# A nanobody interface with adenosine 5'-phosphosulfate reductase

Target, adenosine 5'-phosphosulfate reductase: MTAALVRAAGDLAEAMAGLDLRGRIRLVEDRIPGRLVFTTSLGIEDQALTHALALNKGRTEIVTLDTGRLYPETYDVWTETEAAYGIRIRAYAPERVAEEEFVAREGINGFRHSVAARQACCGFRKVEPLGRALTGAAAWFTGLRAGQSANRADTPLAEADEGRGLIKVNPLADWSRADVDRFVRENFIPYNALHDRGFPSIGCAPCTRAVKVGEDERAGRWWWEQESKKECGLHLHRPEGDVAPGQEAAAFEEPASAATSREHRKELV

Starting nanobody: QLQLVESGGGLVQAGGSMRLSCAASRNIINYIMGWHRQAPGKQRELVAKISPGGPYYADSVKGRFTISRDNTKNTVYLQMNSLKVEDTAVYYCAARNLRDPELYWGQGTQVTVSS

Here is the predicted structure of the unmutated complex.
């Protein structure tokens, strides 16, 4: 089973490489039976995917993780996207008890106090709802690009997610940020207004800032942490048979980082 | 099917002004309208668009270009002031329905800015 999943993902990635965005999505929809899910962050990469999915008129479900801590501008583009494409984006939100317990234990912004607390916050706000969104999914589309950060440098077009038993598909993996910007602008795709205000990457409001000219795309994400630790856990690889979709992930793993330059950037906030 | 016809292009001296028009074959009230351009040897780029949230301008043209629309005439305009040689390009009108992702293009009109 694991070997067959890995082979299928590798074959898919090879077949995708020569295709444009719409062709990549269509190929995946044609080859993979069962439930296909796209989890949008409503960031600019994900807007390009939403557009291409809408043009293809395929069967991929479009969902989002509403953390409860998103920017107002993120909710604005969510509304605009539904209107522009005539779709309803299904939301998965944190479980109430998990949120209340975290806030009682760590405080409203307890994620600022340690990497462990930040990972626990992402765990109940993003990772657990992701598991519910991916229940029974055969493939999972994401807007990941290899050029987004060092942590994402090895992002393939498709790969086996052995822990979830599905194929993770990254149709934009080989796109530059300039490629995304051009596609979005050329196609009149709605996008988060913060992208025009120095926000190349946008997550939860308290964990996102604008970046300076010359900073990496994700320098504004968890900027008080070391670079190697800057992931929310959504895209971490897991051993086969670890946890089923819909279970709360307890085992976040982030590599070490020498990204102390984050403290220099606090002067700009 | 929406048809778009550009007009108003031509030769102009640097520092001059020019107004492009794009006539649509049907009502445009439910469309995002915009202008793209393609300079020789360059990729096509969005210059300006107008949507319910207001106008957008590329950084290279902010303060010099103004997009506007007249829904009663099914026409969108691009007023180009303080023109520079680097504004030389073919200019394309483009449209997208607010409820349909399909993009419609005009045939383009040449704008040449001489020094």
């Amino acid at each position: 089973m694991t070997a067959a999943l890995v082979r299928a993902a590798g074959d898919l990635a090879e077949a995708m490489a020569g295709l444009d965005l719409r062709g990549r999505i269509r190929l995946v929809e044609d080859r993979i039976p069962g439930r296909l899910v796209f989890t949008t962050s409503l960031g600019i990469e994900d807007q390009a995917l939403t557009h291409a999915l809408a043009l293809n008129k395929g069967r991929t479900e479009i969902v989002t993780l509403d953390t409860g801590r998103l920017y107002p501008e993120t909710y604005d583009v969510w509304t605009e996207t539904e209107a522009a494409y005539g779709i309803r984006i299904r939301a998965y939100a944190p479980e109430r008890v998990a949120e209340e317990e975290f806030v009682a234990r760590e405080g409203i912004n307890g994620f600022r106090h340690s990497v462990a607390a930040r990972q626990a916050c992402c765990g109940f706000r993003k990772v657990e709802p992701l598991g519910r969104a991916l229940t029974g999914a055969a493939a999972w589309f994401t807007g990941l690009r290899a050029g987004q950060s060092a942590n994402r440098a090895d992002t393939p077009l498709a790969e086996a997610d052995e822990g979830r038993g599905l194929i993770k598909v990254n149709p934009l993996a080989d796109w530059s940020r300039a490629d995304v910007d051009r596609f979005v602008r050329e196609n009149f795709i709605p996008y988060n207004a913060l992208h025009d205000r120095g926000f190349p990457s946008i997550g939860c409001a308290p964990c996102t800032r604008a970046v300076k000219v010359g900073e990496d795309e994700r320098a504004g994400r968890w900027w008080w942490e070391q670079e190697s630790k800057k992931e929310c856990g959504l895209h971490l690889h897991r051993p086969e048979g670890d946890v089923a979709p819909g279970q709360e992930a307890a085992a976040f793993e982030e590599p070490a980082s020498a990204a102390t330059s984050r403290e220099h950037r606090k002067e700009l906030v | 099917q929406l048809q778009l016809v550009e007009s108003g292009g031509g030769l102009v001296q640097a520092g001059g002004s020019m107004r492009l028009s794009c006539a649509a074959s049907r009502n445009i009230i439910n469309y995002i309208m915009g202008w793209h351009r393609q300079a020789p040897g360059k990729q096509r780029e969005l210059v300006a668009k107008i949507s319910p949230g207001g106008p957008y301008y590329a950084d290279s043209v902010k303060g010099r270009f103004t997009i506007s629309r007249d829904n009663t005439k099914n026409t969108v305009y691009l007023q180009m002031n303080s023109l520079k040689v680097e504004d030389t390009a073919v200019y394309y009108c483009a449209a997208r329905n607010l409820r349909d992702p399909e993009l419609y293009w005009g045939q383009g009109t040449q704008v040449t800015v001489s020094s």

The site on the target combined helical residues, including Leu55, Ala83 to Tyr85 and Arg185 to Asn187, with the loop residues Phe188, Pro190 and Tyr191. In the starting complex, binder residues Ile32, His36, Lys49, Ala94, Arg96 and Leu103 gathered around target Phe188.

All structures and binding effects described here were computed, and none was measured. Numbering runs sequentially along each chain and follows no antibody scheme. Each variant was compared with its parent, the best design up to that point.

## CDR1 and CDR3 at target Phe188 and Ala83

The G34P mutation replaced a CDR1 glycine that grazed target Phe188. Carrying it, the binder was predicted to be greatly impaired in binding. No reliable pose emerged, possibly because proline restricts the backbone and removes an amide hydrogen that the local fold may need.

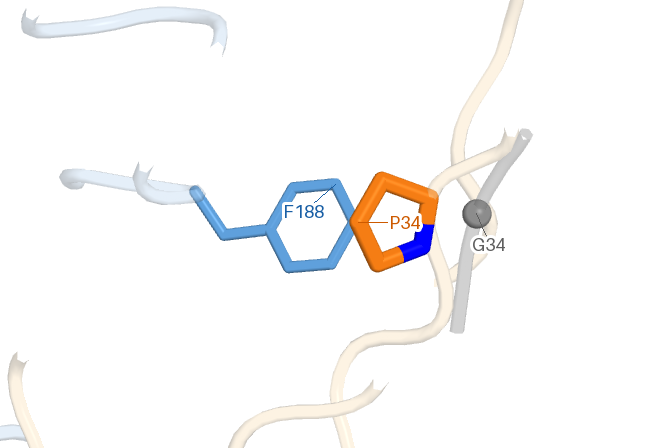
G34P near target Phe188, laid onto the parent's pose, with the old residue in gray, the new in orange and the target in blue. Throughout, dashed lines are the polar contacts of just the one model drawn; some don't hold up in repeat predictions, and the text doesn't count them.

In CDR3, R99K exchanged an arginine that rested against target Ala83 for lysine. In simulations of the complex, the variant was predicted to bind less favorably than the parent. Its placement on the target was uncertain. Because the charge was conserved, arginine's length or flat guanidinium group may have mattered.

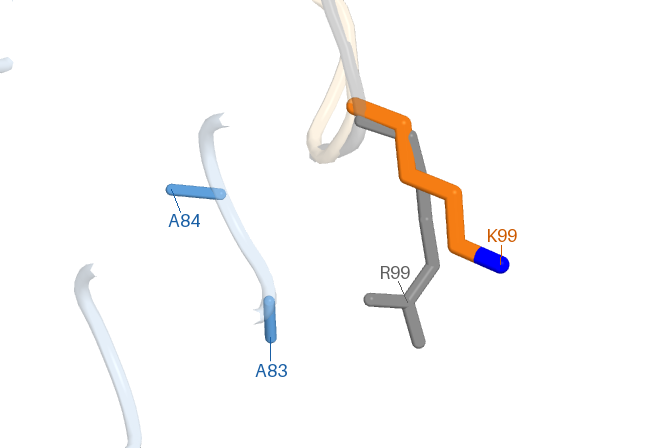
R99K beside target Ala83 and Ala84.

A95V enlarged a CDR3 alanine that made only marginal contact with target Phe188. With this mutation, binding was expected to be poorer. The variant had no well-defined pose; a larger side chain may have crowded the base of the loop.

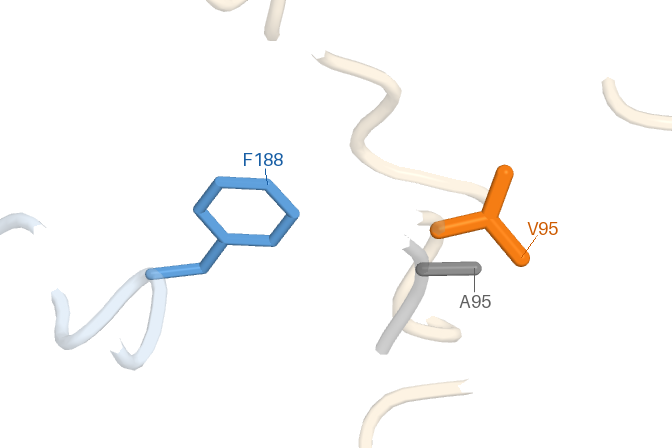
A95V with target Phe188.

I32V trimmed a carbon from the CDR1 isoleucine that lay against target Phe188. Predicted affinity fell sharply. The complex could no longer be modelled with confidence, which suggested that isoleucine's full reach was needed to meet the aromatic ring.

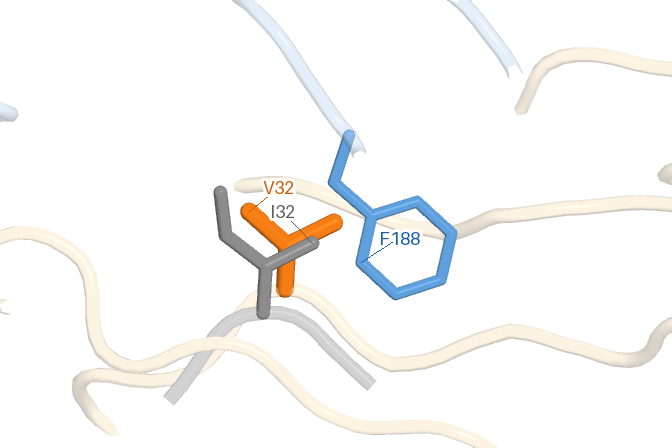
I32V with target Phe188.

## The CDR3 loop along target Ala84

L98Y put tyrosine in place of a binder leucine that brushed target Ala83, Ala84 and Tyr85. With tyrosine there, the binder was impaired in predicted binding. No dependable contacts could be assigned, though the rigid ring may have fitted poorly beside the helix.

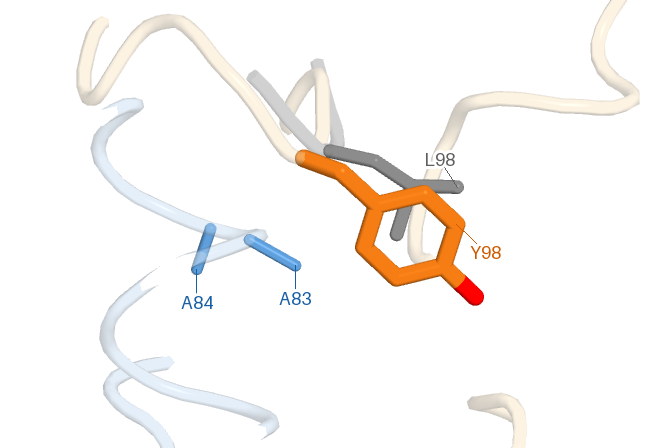
L98Y beside target Ala83 and Ala84.

D100S substituted serine for a binder aspartate that lightly touched target Ala84. In simulations, this variant was predicted to bind more favorably than the parent, and the mutation was carried forward. Ser100 formed a backbone-to-backbone hydrogen bond with target Ala84. The serine hydroxyl took no part in that bond, so its benefit was probably indirect: a smaller, neutral side chain may have let the main chains approach.

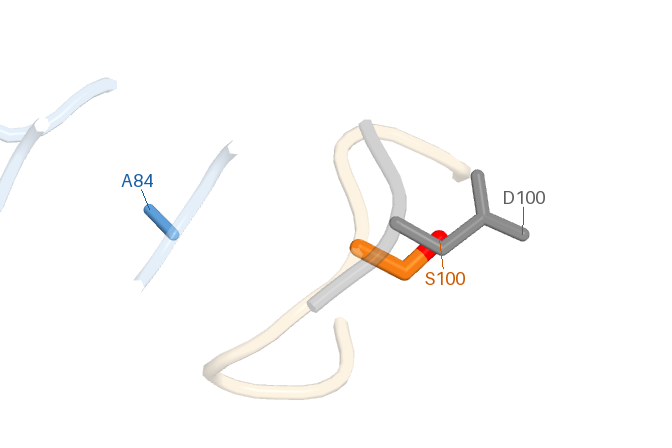
D100S with target Ala84.

On the Ser100 parent, L98R replaced the leucine that now skimmed only target Ala83 and Ala84. Binding was expected to be comparable, and Leu98 was retained. Arginine made the same glancing contacts. This peripheral position apparently accepted a flexible chain, even a charged one, more readily than it had the tyrosine ring.

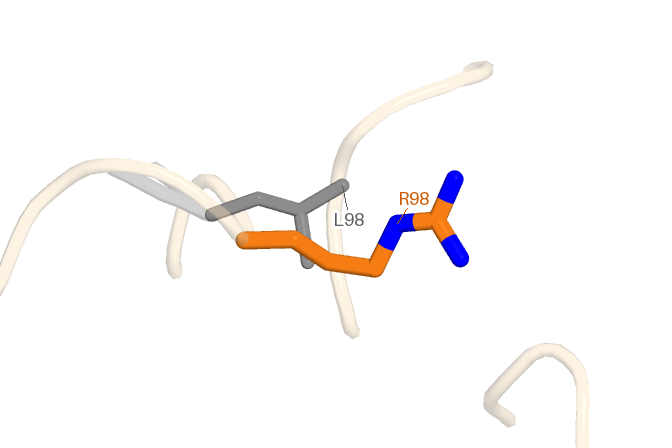
L98R, with no target residue near enough to be drawn.

E102Q converted a binder glutamate with no persistent target contact into its neutral amide. Predicted affinity went up, and the mutation joined D100S in the parent. Gln102 also lacked a steady partner, so contacts did not explain the gain. Removing a negative charge may have altered longer-range electrostatics or the loop's preferred shape.

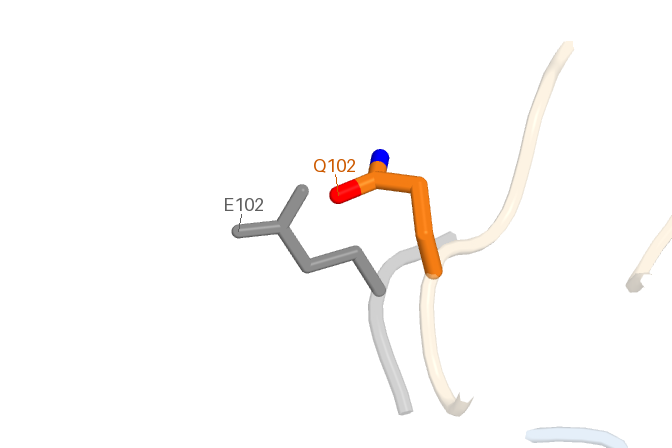
E102Q, with no target residue close enough to appear.

S100Y introduced an aromatic ring at the serine whose backbone bonded to target Ala84. Carrying it, the binder was severely impaired in computed binding. No convincing pose was found, consistent with there being little room for bulk where the two backbones met.

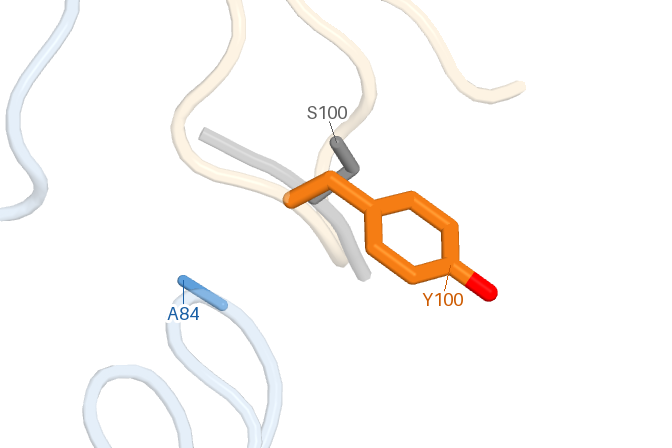
S100Y with target Ala84.

P101L replaced the binder proline nestled against target Leu55 and Tyr85. In simulations, the variant was predicted to bind far less favorably than the parent. It could not be placed reliably. Leucine is also nonpolar, so proline probably contributed through its compact shape or its restraint of the loop.

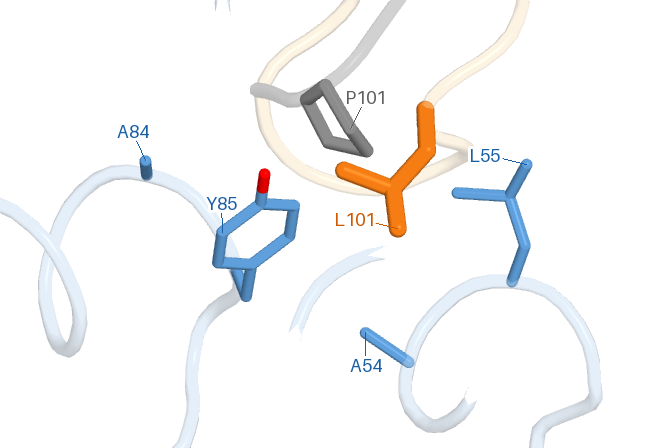
P101L among target Ala54, Leu55, Ala84 and Tyr85.

## CDR2 and CDR3 around the target's Phe188 loop and nearby helices

In CDR2, K49M exchanged a lysine lying against target Phe188 for methionine. With this mutation, binding was expected to be better, and K49M/D100S/E102Q became the parent. Met49 kept the contact with target Phe188 and also reached Tyr191. A flexible, nonpolar chain likely suited these aromatic rings while avoiding the cost of partly burying a charge.

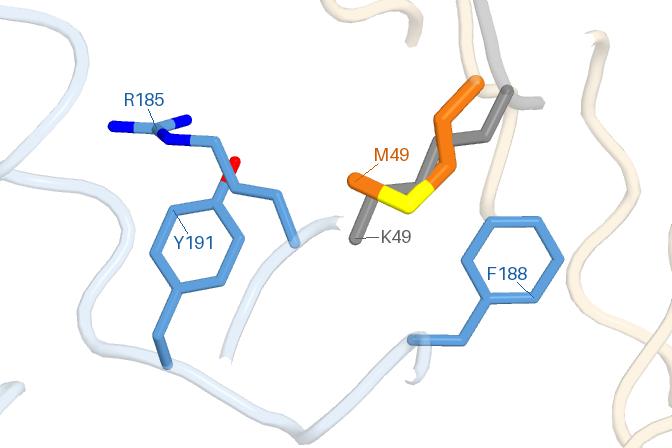
K49M with target Arg185, Phe188 and Tyr191.

R96W replaced a CDR3 arginine that hydrogen-bonded to the backbone of target Phe188 and leaned on Phe188 and Pro190. Predicted affinity dropped steeply, and the binding mode became uncertain. Tryptophan offers ample surface, but its rigid ring probably could not reproduce arginine's combination of reach and hydrogen bonding.

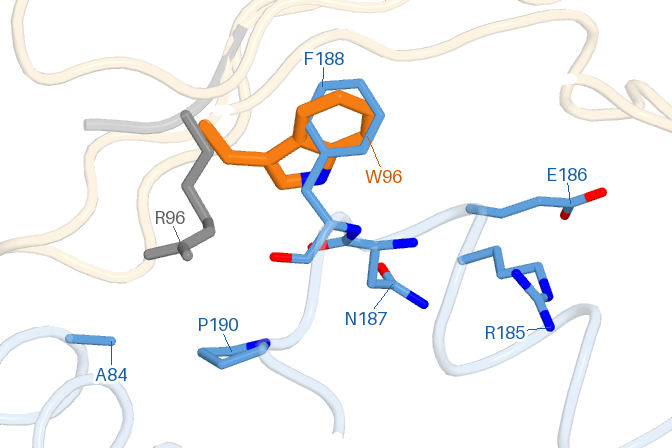
R96W laid onto the parent's pose, with target residues including Asn187, Phe188 and Pro190.

S100E placed glutamate at the CDR3 serine that was backbone-bonded to target Ala84. The resulting binder was greatly impaired in predicted binding. Glu100 lost that bond and only grazed target Leu55. Elsewhere, binder Arg96 shifted its hydrogen bonding from target Phe188 to Asn187, and binder Leu98 settled against target Ala84. Binder Pro101 and Tyr56 lost their packing against target Leu55 and Asp196, respectively. Since aspartate, tyrosine and glutamate all fared worse than serine, position 100 appeared to need a small residue to seat the loop.

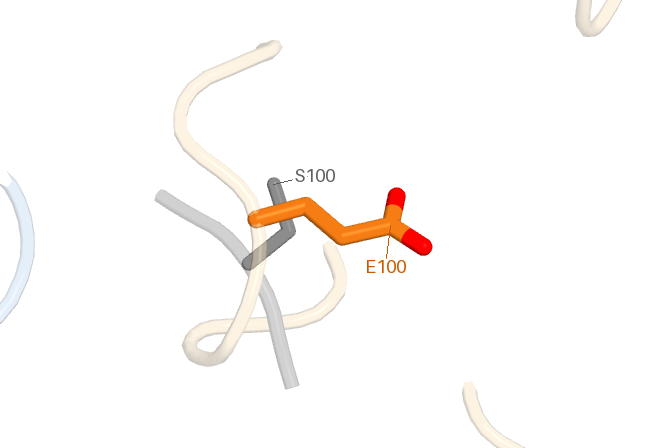
S100E, with the parent laid onto the new pose and no target residue close enough to be drawn.

In CDR2, Y56E replaced a tyrosine that lay against target Arg185 and Asp196. In simulations, the variant was predicted to bind much less favorably than the parent. Glu56 formed a salt bridge with target Arg185 and a hydrogen bond to Tyr191, but it also sat near the negatively charged Asp196. Repulsion and the loss of aromatic packing probably outweighed the new polar contacts.

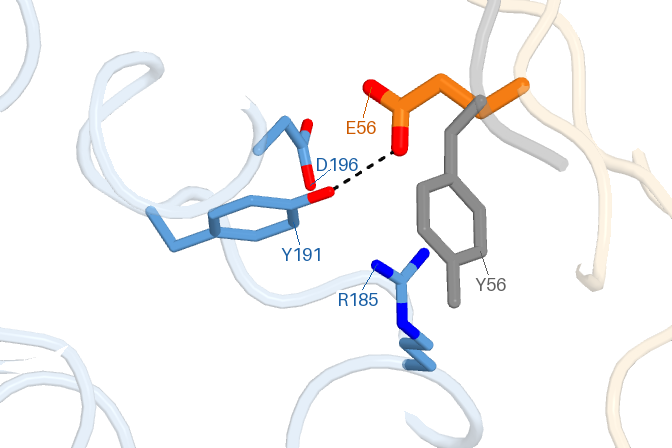
Y56E with target Arg185, Tyr191 and Asp196.

A95W put tryptophan at the CDR3 alanine that just reached target Phe188. With this mutation, binding was expected to be far poorer. Despite its size, Trp95 still made only slight contact with Phe188, while binder Tyr56 lost its packing against target Asp196. As with valine, added bulk may have disturbed the binder's own structure without supplying useful contact.

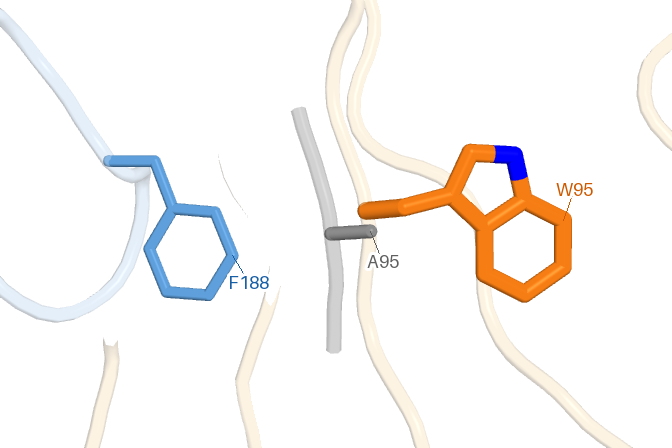
A95W with target Phe188.

## The assembled interface

The best design was K49M/D100S/E102Q. It was predicted to bind far better than the starting nanobody, and its interface was modelled with confidence.

Final nanobody: QLQLVESGGGLVQAGGSMRLSCAASRNIINYIMGWHRQAPGKQRELVAMISPGGPYYADSVKGRFTISRDNTKNTVYLQMNSLKVEDTAVYYCAARNLRSPQLYWGQGTQVTVSS

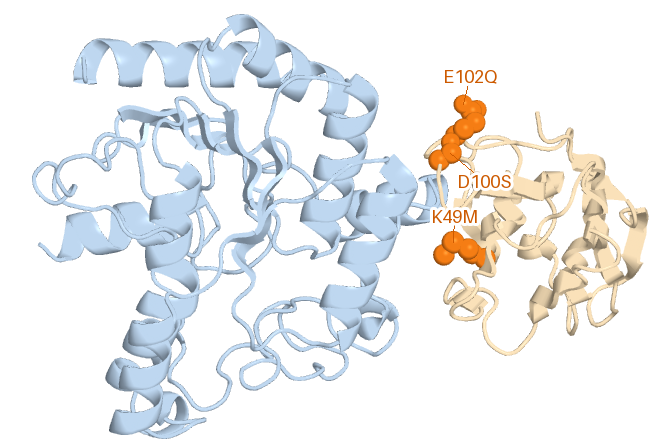
The final complex, with the target in pale blue, the binder in pale orange and the side chains changed by K49M/D100S/E102Q as orange spheres.

## What the target wants from a binder

The predictions favored a close, largely nonpolar enclosure of target Phe188, formed by binder Ile32, His36, Leu46, Met49, Ala94, Arg96 and Leu103. Within it, they preferred the full length of isoleucine at 32, an uncharged methionine at 49 that also reached target Tyr191, and arginine at 96 to bond with the target backbone. Alongside, binder Tyr56 supplied an aromatic surface for target Arg185 and Asp196.

At the patch around target Ala84, the predictions favored a small, neutral serine at binder position 100 and proline at 101 against target Leu55 and Tyr85. Arginine was preferred to lysine at binder position 99 and glutamine to glutamate at 102, while 98 accepted either leucine or arginine.

The models argued against proline at binder position 34, added bulk at 95 or 100, aromatic replacements at 96 or 98, and acidic residues at 56 or 100.